The target is a DUF3572 family protein from Paracoccus.

Target sequence: MTDWTRATEIAHAILLHLADDPELIAQLCTETGLDPADLRATTGDAGFVAAMLDFIAADDRRLLDFAASQGVAPETIARLRQAVEAGFVHP

Starting nanobody, numbered sequentially along the chain: EVQLVESGGGLVQAGGSLGLSCSASGLTISDYIMGWYRQAPGKQREFVARIIFDEITGYADTVKGRFTISRDNAKNTVYLQMNSLKPEDTAVYYCSSREIGGAAYWGQGTLVTVSS

Here is the predicted structure of the unmutated complex.
Amino acid sequence: MTDWTRATEIAHAILLHLADDPELIAQLCTETGLDPADLRATTGDAGFVAAMLDFIAADDRRLLDFAASQGVAPETIARLRQAVEAGFVHP
Amino acid sequence: EVQLVESGGGLVQAGGSLGLSCSASGLTISDYIMGWYRQAPGKQREFVARIIFDEITGYADTVKGRFTISRDNAKNTVYLQMNSLKPEDTAVYYCSSREIGGAAYWGQGTLVTVSS
């Protein structure tokens, strides 16, 4: 499994985590600039992956809740975000 | 306008398999978050499985590895394949759809009974 494949899987897990909360989905779209109508077409794109990681890490409560849902340390998610942002993890 | 119609429920023995279908009209399922929920007597409705767009799937821990959600866009239909059924899986199963940032729609439900 490539580092990008894992980053994409985490991004998908973030979207699945948010899916039951229409207010969080609306905040996602507002804060990231992702258009709800375009999300289907972009879920494999570098922009989508970066947006999911940025959104989840931008708020301490979001990060802690997501990390707990995945059974991982929040630092694992924060490090992945930094690696994607820096270009070390890419398609 | 939007209708979700579940079918395929019935009586099955523990360890058996059953396939559920959800036919949608008034919406295109590939544009929605589609899901299955279930409600056992005297309990609150609980999440079972979700498919977001075409390929992003999630499951409740209690069904992971036994249930599979899938879709057929040409038939505008969502499926739930249930394997290795347990008496605890007995419930009315509901199909749902949700617009991103919007309201949820629910089907009428289909009863699944798993006998020991």
């Amino acid at each position: 499994m490539t580092d990008w494949t894992r980053a994409t899987e985490i991004a998908h897990a973030i979207l699945l985590h948010l899916a039951d909360d229409p207010e969080l989905i609306a905040q996602l779209c507002t804060e990231t600039g992702l258009d709800p109508a375009d999300l289907r077409a972009t879920t494999g794109d570098a922009g989508f992956v970066a947006a999911m990681l940025d959104f989840i890490a931008a708020d301490d409560r979001r990060l802690l809740d997501f990390a707990a849902s995945q059974g991982v340390a929040p630092e694992t998610i924060a490090r992945l975000r930094q690696a994607v942002e820096a270009g070390f993890v890419h398609p | 306008e939007v209708q979700l119609v579940e079918s395929g429920g019935g009586l099955v023995q523990a360890g058996g398999s059953l396939g559920l279908s959800c036919s949608a009209s008034g919406l295109t399922i590939s544009d929605y978050i589609m899901g299955w929920y279930r409600q056992a007597p005297g309990k609150q409705r609980e999440f079972v499985a979700r498919i977001i767009f075409d390929e992003i799937t999630g499951y409740a821990d209690t069904v992971k590895g036994r249930f599979t959600i899938s879709r057929d866009n040409a038939k505008n239909t969502v499926y739930l394949q249930m394997n290795s059924l347990k008496p605890e899986d007995t419930a009315v199963y509901y199909c749902s759809s949700r617009e991103i940032g919007g309201a949820a729609y629910w089907g009428q439900g289909t009863l699944v009974t798993v006998s020991s």

All structures here are modeled, so every effect on binding is a prediction, not a measurement.

Is F53W+R98G+G102R predicted to bind worse than the baseline, the best design so far? Yes, it is worse. In the starting binder, F53 in CDR2 rests against the target's L39, R40 and T43, while in CDR3, R98 meets target P22 and G102 just grazes it. The variant has no reliable pose, so the effects of enlarging the ring and moving the arginine cannot be separated.

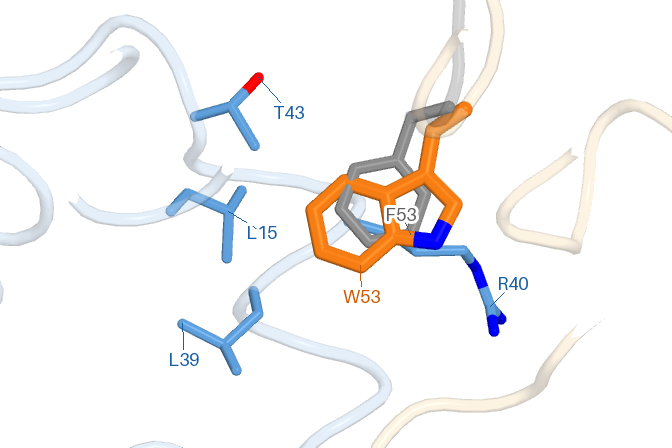
F53W near target L15, L39, R40 and T43, with the old side chain gray, the new one orange and target residues blue. Throughout, dashed lines are the polar contacts of just the one model drawn; only those that persist from model to model count as bonds in the text.

Is R98Q something I'd regret ordering, going by predicted binding? Probably; binding gets worse. Glutamine shortens the CDR3 side chain that lies against target P22 and removes its charge. The model cannot place this variant with confidence, which suggests that the starting arrangement relies on arginine's reach or charge.

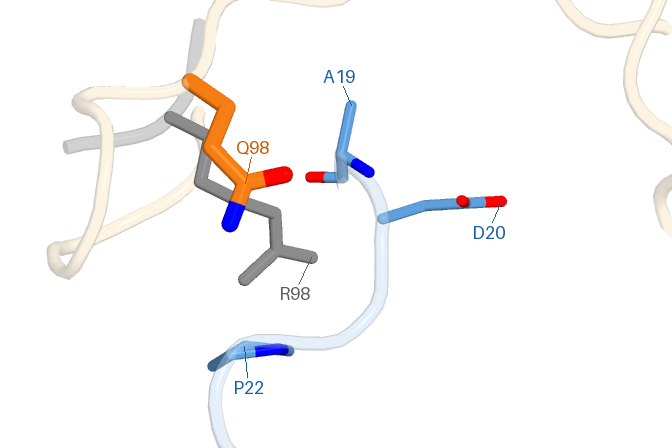
R98Q with target A19, D20 and P22.

How would D31N+I52F+R98Q change the binder's modeled engagement with the target? It strengthens engagement, and the pose shifts. In CDR1, N31 only brushes target R40, where D31 formed a salt bridge. In CDR2, I52 touched target L15 and L16, whereas the F52 ring meets H12 and L15. Q98 leaves target P22 for L16, A19 and D20.

Elsewhere, binder I33 gains target L16, and binder D54 touches target T43 and hydrogen-bonds to H12. The binder's Y37 and R50 lose their polar links to target D20, and R50 also leaves A19. Since R98Q hurts alone, its value appears to depend on its partners. All three mutations enter the baseline.

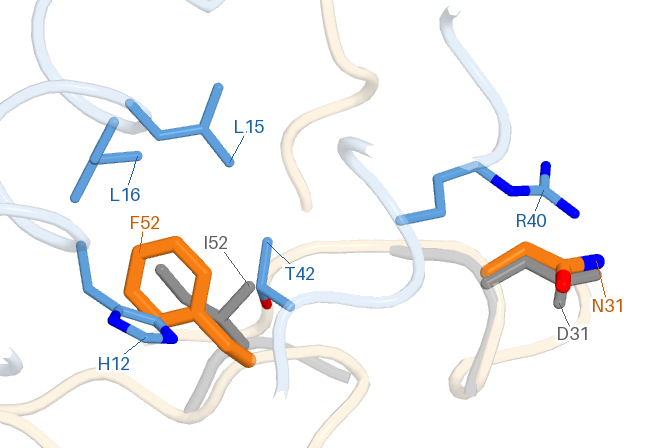
I52F and D31N with target H12, L15, L16, R40 and T42, the old binder laid onto the new pose.

Does R50E+F52Y bind less well than the baseline in this trial's prediction? Yes, far less well. In CDR2, R50 lies along target A13 and L16, and F52 against H12 and L15. The variant finds no dependable placement. Reversing a charge on a helix that carries acidic E9 and D20 could be costly, as could adding a hydroxyl to a packed ring.

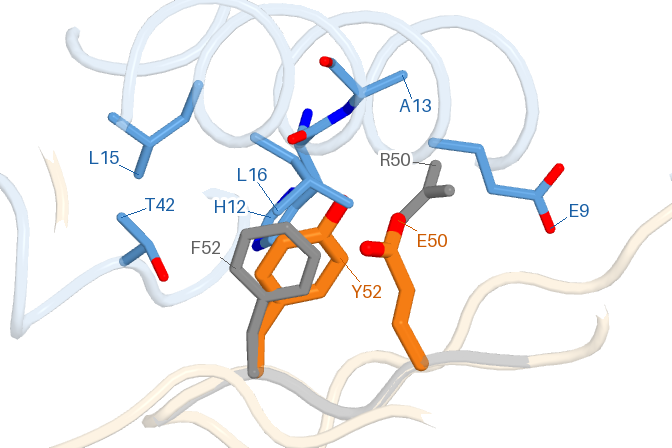
F52Y and R50E near target E9, H12, A13, L15, L16 and T42, the variant laid onto the earlier pose.

Is F52M+D54Y+I100L worse at binding than the baseline, as modeled? Yes, much worse, and its pose is uncertain. Methionine removes the ring facing target H12. Tyrosine replaces a small CDR2 acid that hydrogen-bonds to target H12, T42 and the backbone of T43. Leucine reshapes the CDR3 contact with target L15, I25 and L39. Any of these could be responsible.

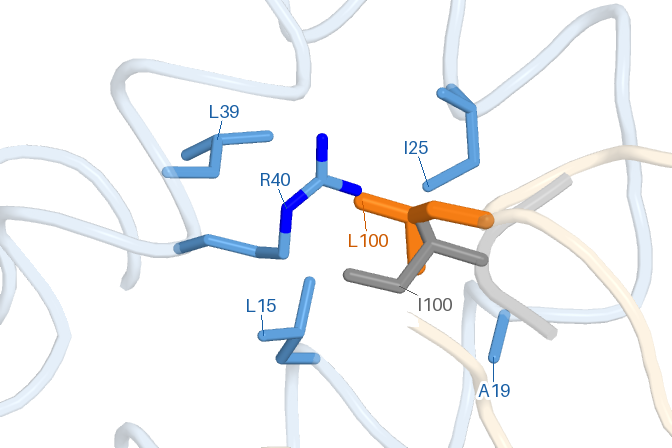
I100L with target L15, A19, I25, L39 and R40.

Would I regret ordering I33F+R50S, judging by the prediction? Probably; binding gets far worse. I33 in CDR1 and R50 both touch target L16, and R50 also reaches A13. No convincing complex emerges. Phenylalanine may crowd this stretch of helix, or serine may be too short to cover it.

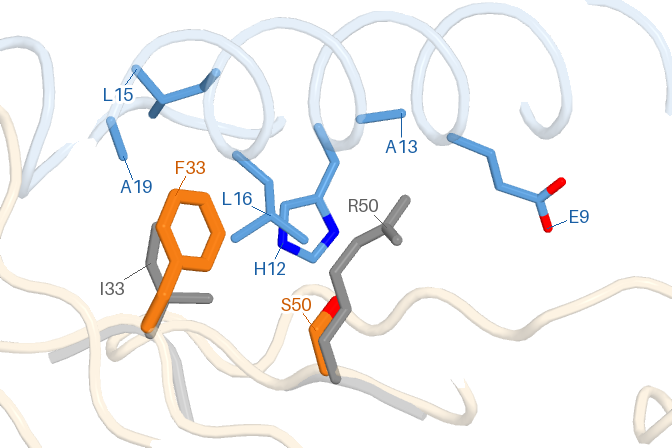
I33F and R50S with target E9, H12, A13, L15, L16 and A19.

What would F52S+T57S do to predicted engagement? It weakens engagement sharply, leaving no trustworthy pose. T57 in CDR2 has no consistent contact with the target, whereas F52 covers target H12 and L15. Trading that broad ring for a small polar group is the likelier cause, though threonine could help shape the loop.

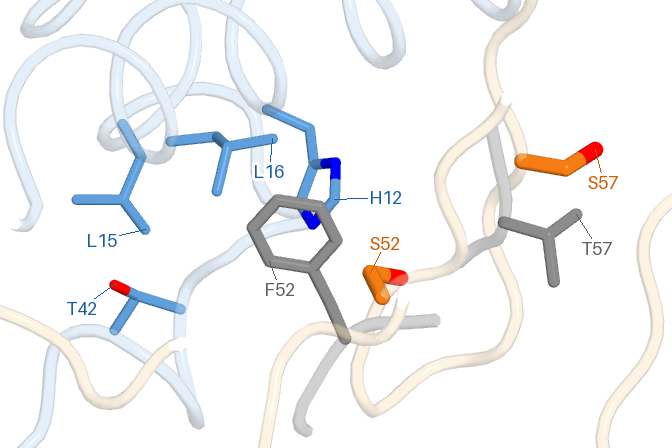
F52S and T57S with target H12, L15, L16 and T42.

Is I56F+A103P expected to bind less well than the baseline? No, it binds far better. In CDR2, I56 touches target T8 and H12, and F56 keeps both while adding E9. Binder F53 gains target L15 and T43, while F52 gives up L15 and Q98 gives up L16. The broad new ring plausibly covers the helix better. Position 103 in CDR3 makes no steady contact before or after, but proline may stiffen the loop, so neither mutation gets sole credit. Both are carried forward.

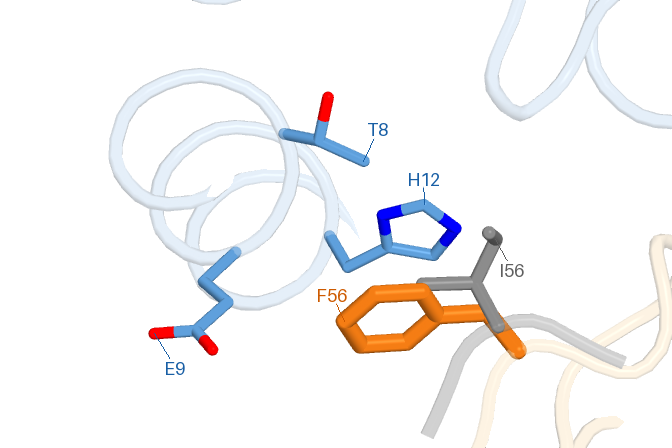
I56F with target T8, E9 and H12.

Is D54Y+F56M a worse binder than this baseline in the models? Yes, by a wide margin, with no settled pose. D54 hydrogen-bonds to target H12 and touches T43, while F56 spreads over T8, E9 and H12. Losing the carboxylate and the ring disturbs two contacts with the same histidine, which may explain the drop.

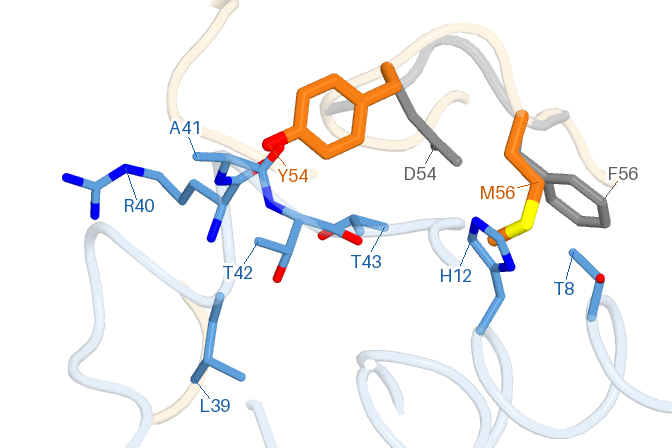
D54Y and F56M near target T8, H12 and L39 through T43, the variant laid onto the earlier pose.

Is F56I+Q98R an order I'd regret, on computed binding? Probably; binding gets much worse. Both positions return to their starting residues, removing the ring over target T8, E9 and H12 and the glutamine beside A19 and D20. Arginine might seem a natural partner for that aspartate, yet the model offers no firm pose. It may be too long for the shifted arrangement, or the lost ring may account for everything.

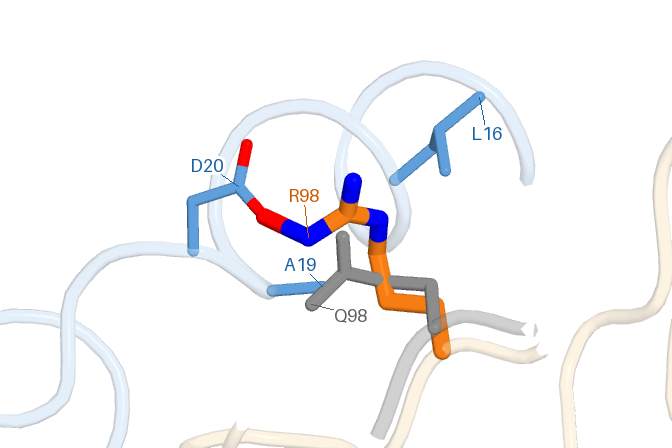
Q98R with target L16, A19 and D20.

How would D54L alter engagement in the modeled complex? It weakens engagement greatly, and the binder can no longer be placed reliably. Leucine is close to aspartate in size but has neither its charge nor its ability to hydrogen-bond to target H12. This single mutation suggests that the spot between target H12 and T43 needs polar chemistry.

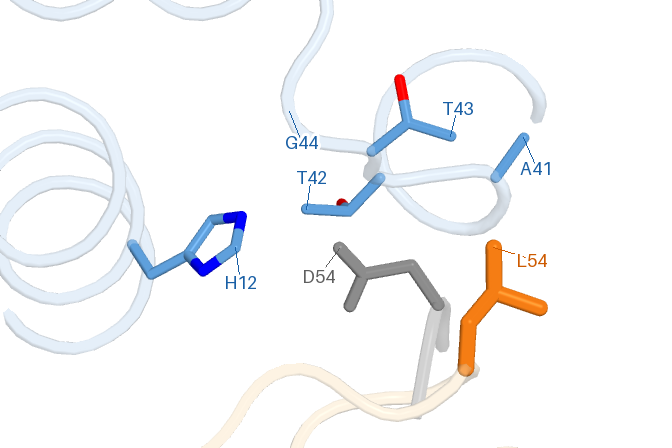
D54L with target H12, A41, T42, T43 and G44.

Does the model have F52L+D54A+I100L binding less well than the baseline? Yes, far less well. L52 reaches target H12 and L16, as F52 now does, but with a smaller side chain. A54 loses the hydrogen bond to H12 and only skims target R40 and T43. L100 keeps target L15 and L39 and exchanges I25 for A19. The missing hydrogen bond is a plausible cause, in line with D54L.

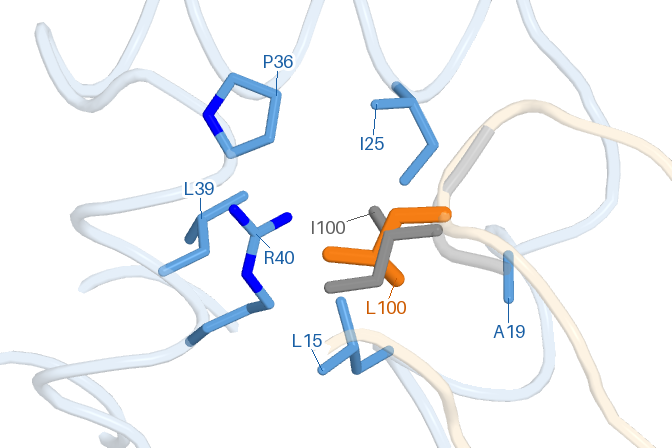
I100L with target L15, A19, I25, P36, L39 and R40.

Is F52L+D54T+F56I predicted to be worse at binding than the baseline? Yes, far worse, and no clear pose forms. All three CDR2 residues touch target H12 in the baseline. Threonine is polar, but it is shorter than aspartate and uncharged, and both aromatic rings disappear with it. The histidine probably loses too much of its surroundings.

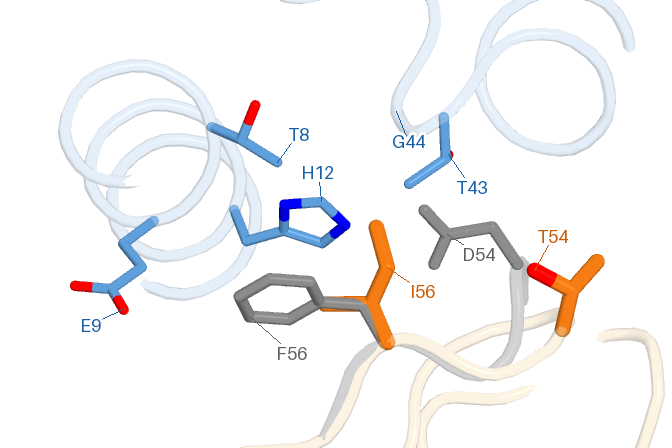
F56I and D54T near target T8, E9, H12, T43 and G44, the variant laid onto the earlier pose.

Would I regret ordering I100L, as far as predicted binding goes? No, it improves binding. L100 keeps isoleucine's contacts with target L15, I25 and L39 and adds A19. Moving the branch one carbon farther from the backbone seems to fit this hydrophobic patch better. The earlier losses involving I100L therefore probably came from its companion mutations. It joins the baseline.

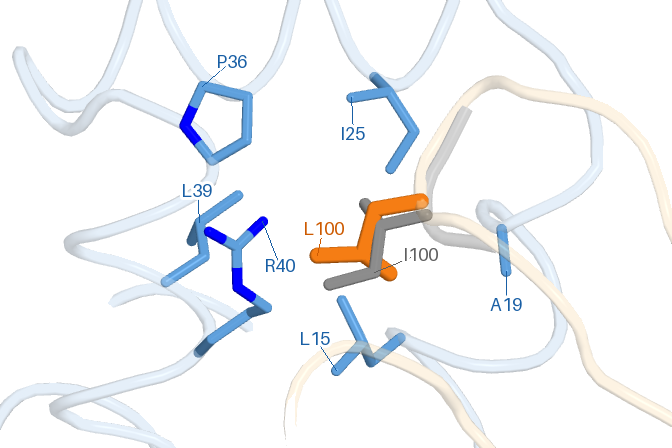
I100L with target L15, A19, I25, P36, L39 and R40.

How would L100M+G102L change computed engagement with the target? It weakens engagement considerably. M100 keeps target L15, I25 and L39 and reaches P36 and R40, but loses A19. L102, like the glycine before it, makes only glancing contact with target A19 and D20. The contacts do not clearly explain so large a drop. Methionine may fit less snugly, or CDR3 may need glycine's backbone freedom.

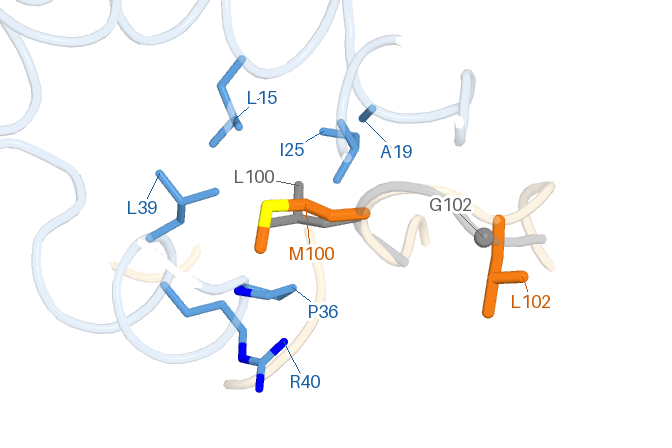
L100M and G102L with target L15, A19, I25, P36, L39 and R40.

Does F53L bind less well than the baseline, according to the model? Yes, less well. F53 spans target L15, R40 and T43, whereas L53 retains only R40. Hydrophobic character alone seems insufficient here: the ring's length and flat face probably let it bridge the two helices and the loop.

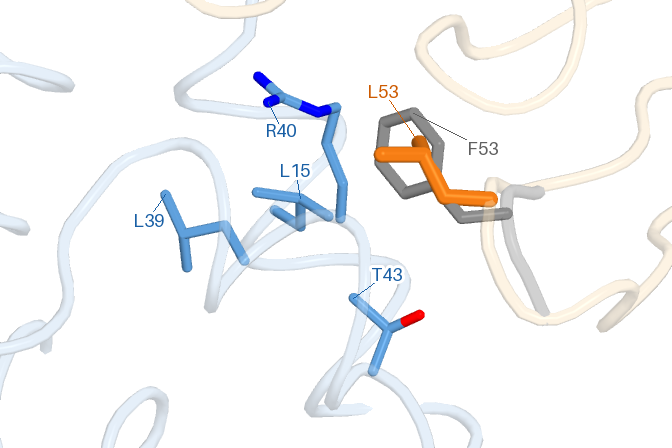
F53L with target L15, L39, R40 and T43.

Is F52L+D54S+F56I expected to be a worse binder than the baseline? Yes, much worse, with no credible pose. The rings that meet target H12 and L16 on one side, and T8, E9 and H12 on the other, give way to smaller aliphatic groups. Serine, like threonine before it, fails to rescue that combination, although its own effect remains unknown.

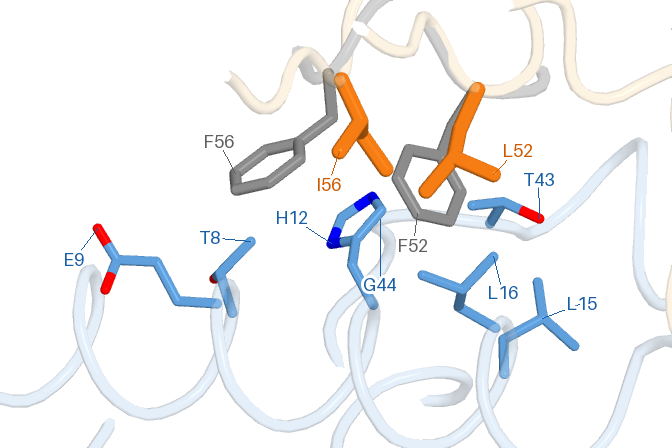
F56I and F52L near target T8, E9, H12, L15, L16, T43 and G44, the variant laid onto the earlier pose.

The best design overall carries D31N+I52F+I56F+R98Q+I100L+A103P. It has a confidently modeled interface and is predicted to bind far better than the start.

Final sequence: EVQLVESGGGLVQAGGSLGLSCSASGLTISNYIMGWYRQAPGKQREFVARIFFDEFTGYADTVKGRFTISRDNAKNTVYLQMNSLKPEDTAVYYCSSQELGGPAYWGQGTLVTVSS

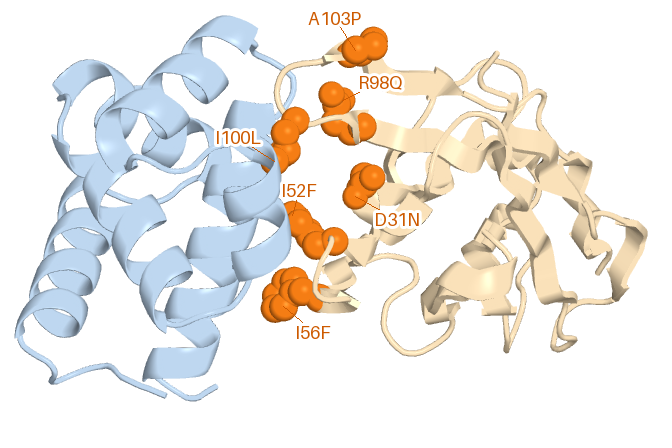
The whole final complex, with the target pale blue, the binder pale orange and side chains that differ from the start as orange spheres.

The predictions favor a binder that surrounds target H12 with two aromatic rings, F52 and F56, and a small hydrogen-bonding acid, D54. The rings also cover target T8, E9 and L16, though neither is tested alone. Single mutations give firmer support for aspartate over leucine at binder position 54, for phenylalanine over leucine at 53, and for leucine over isoleucine at 100, in the hydrophobic patch of target L15, A19, I25 and L39.

Around these, the favored design sets the binder's R50 against target L16 and its Q98 beside A19 and D20, a glutamine that succeeds only in company with other mutations. Binder N31 hydrogen-bonds to target R40, and binder G101 makes a backbone-to-backbone hydrogen bond with target A19. P103 is present, but its contribution is unresolved.

The models argue against a hydrophobic residue at binder position 54, a smaller one at 53, and combinations that strip the rings from around target H12. More tentatively, they discourage replacing the binder's R50 or G102. Salt bridges need not be preserved for their own sake, since predicted binding improves in the very trial that gives up those to target D20 and R40.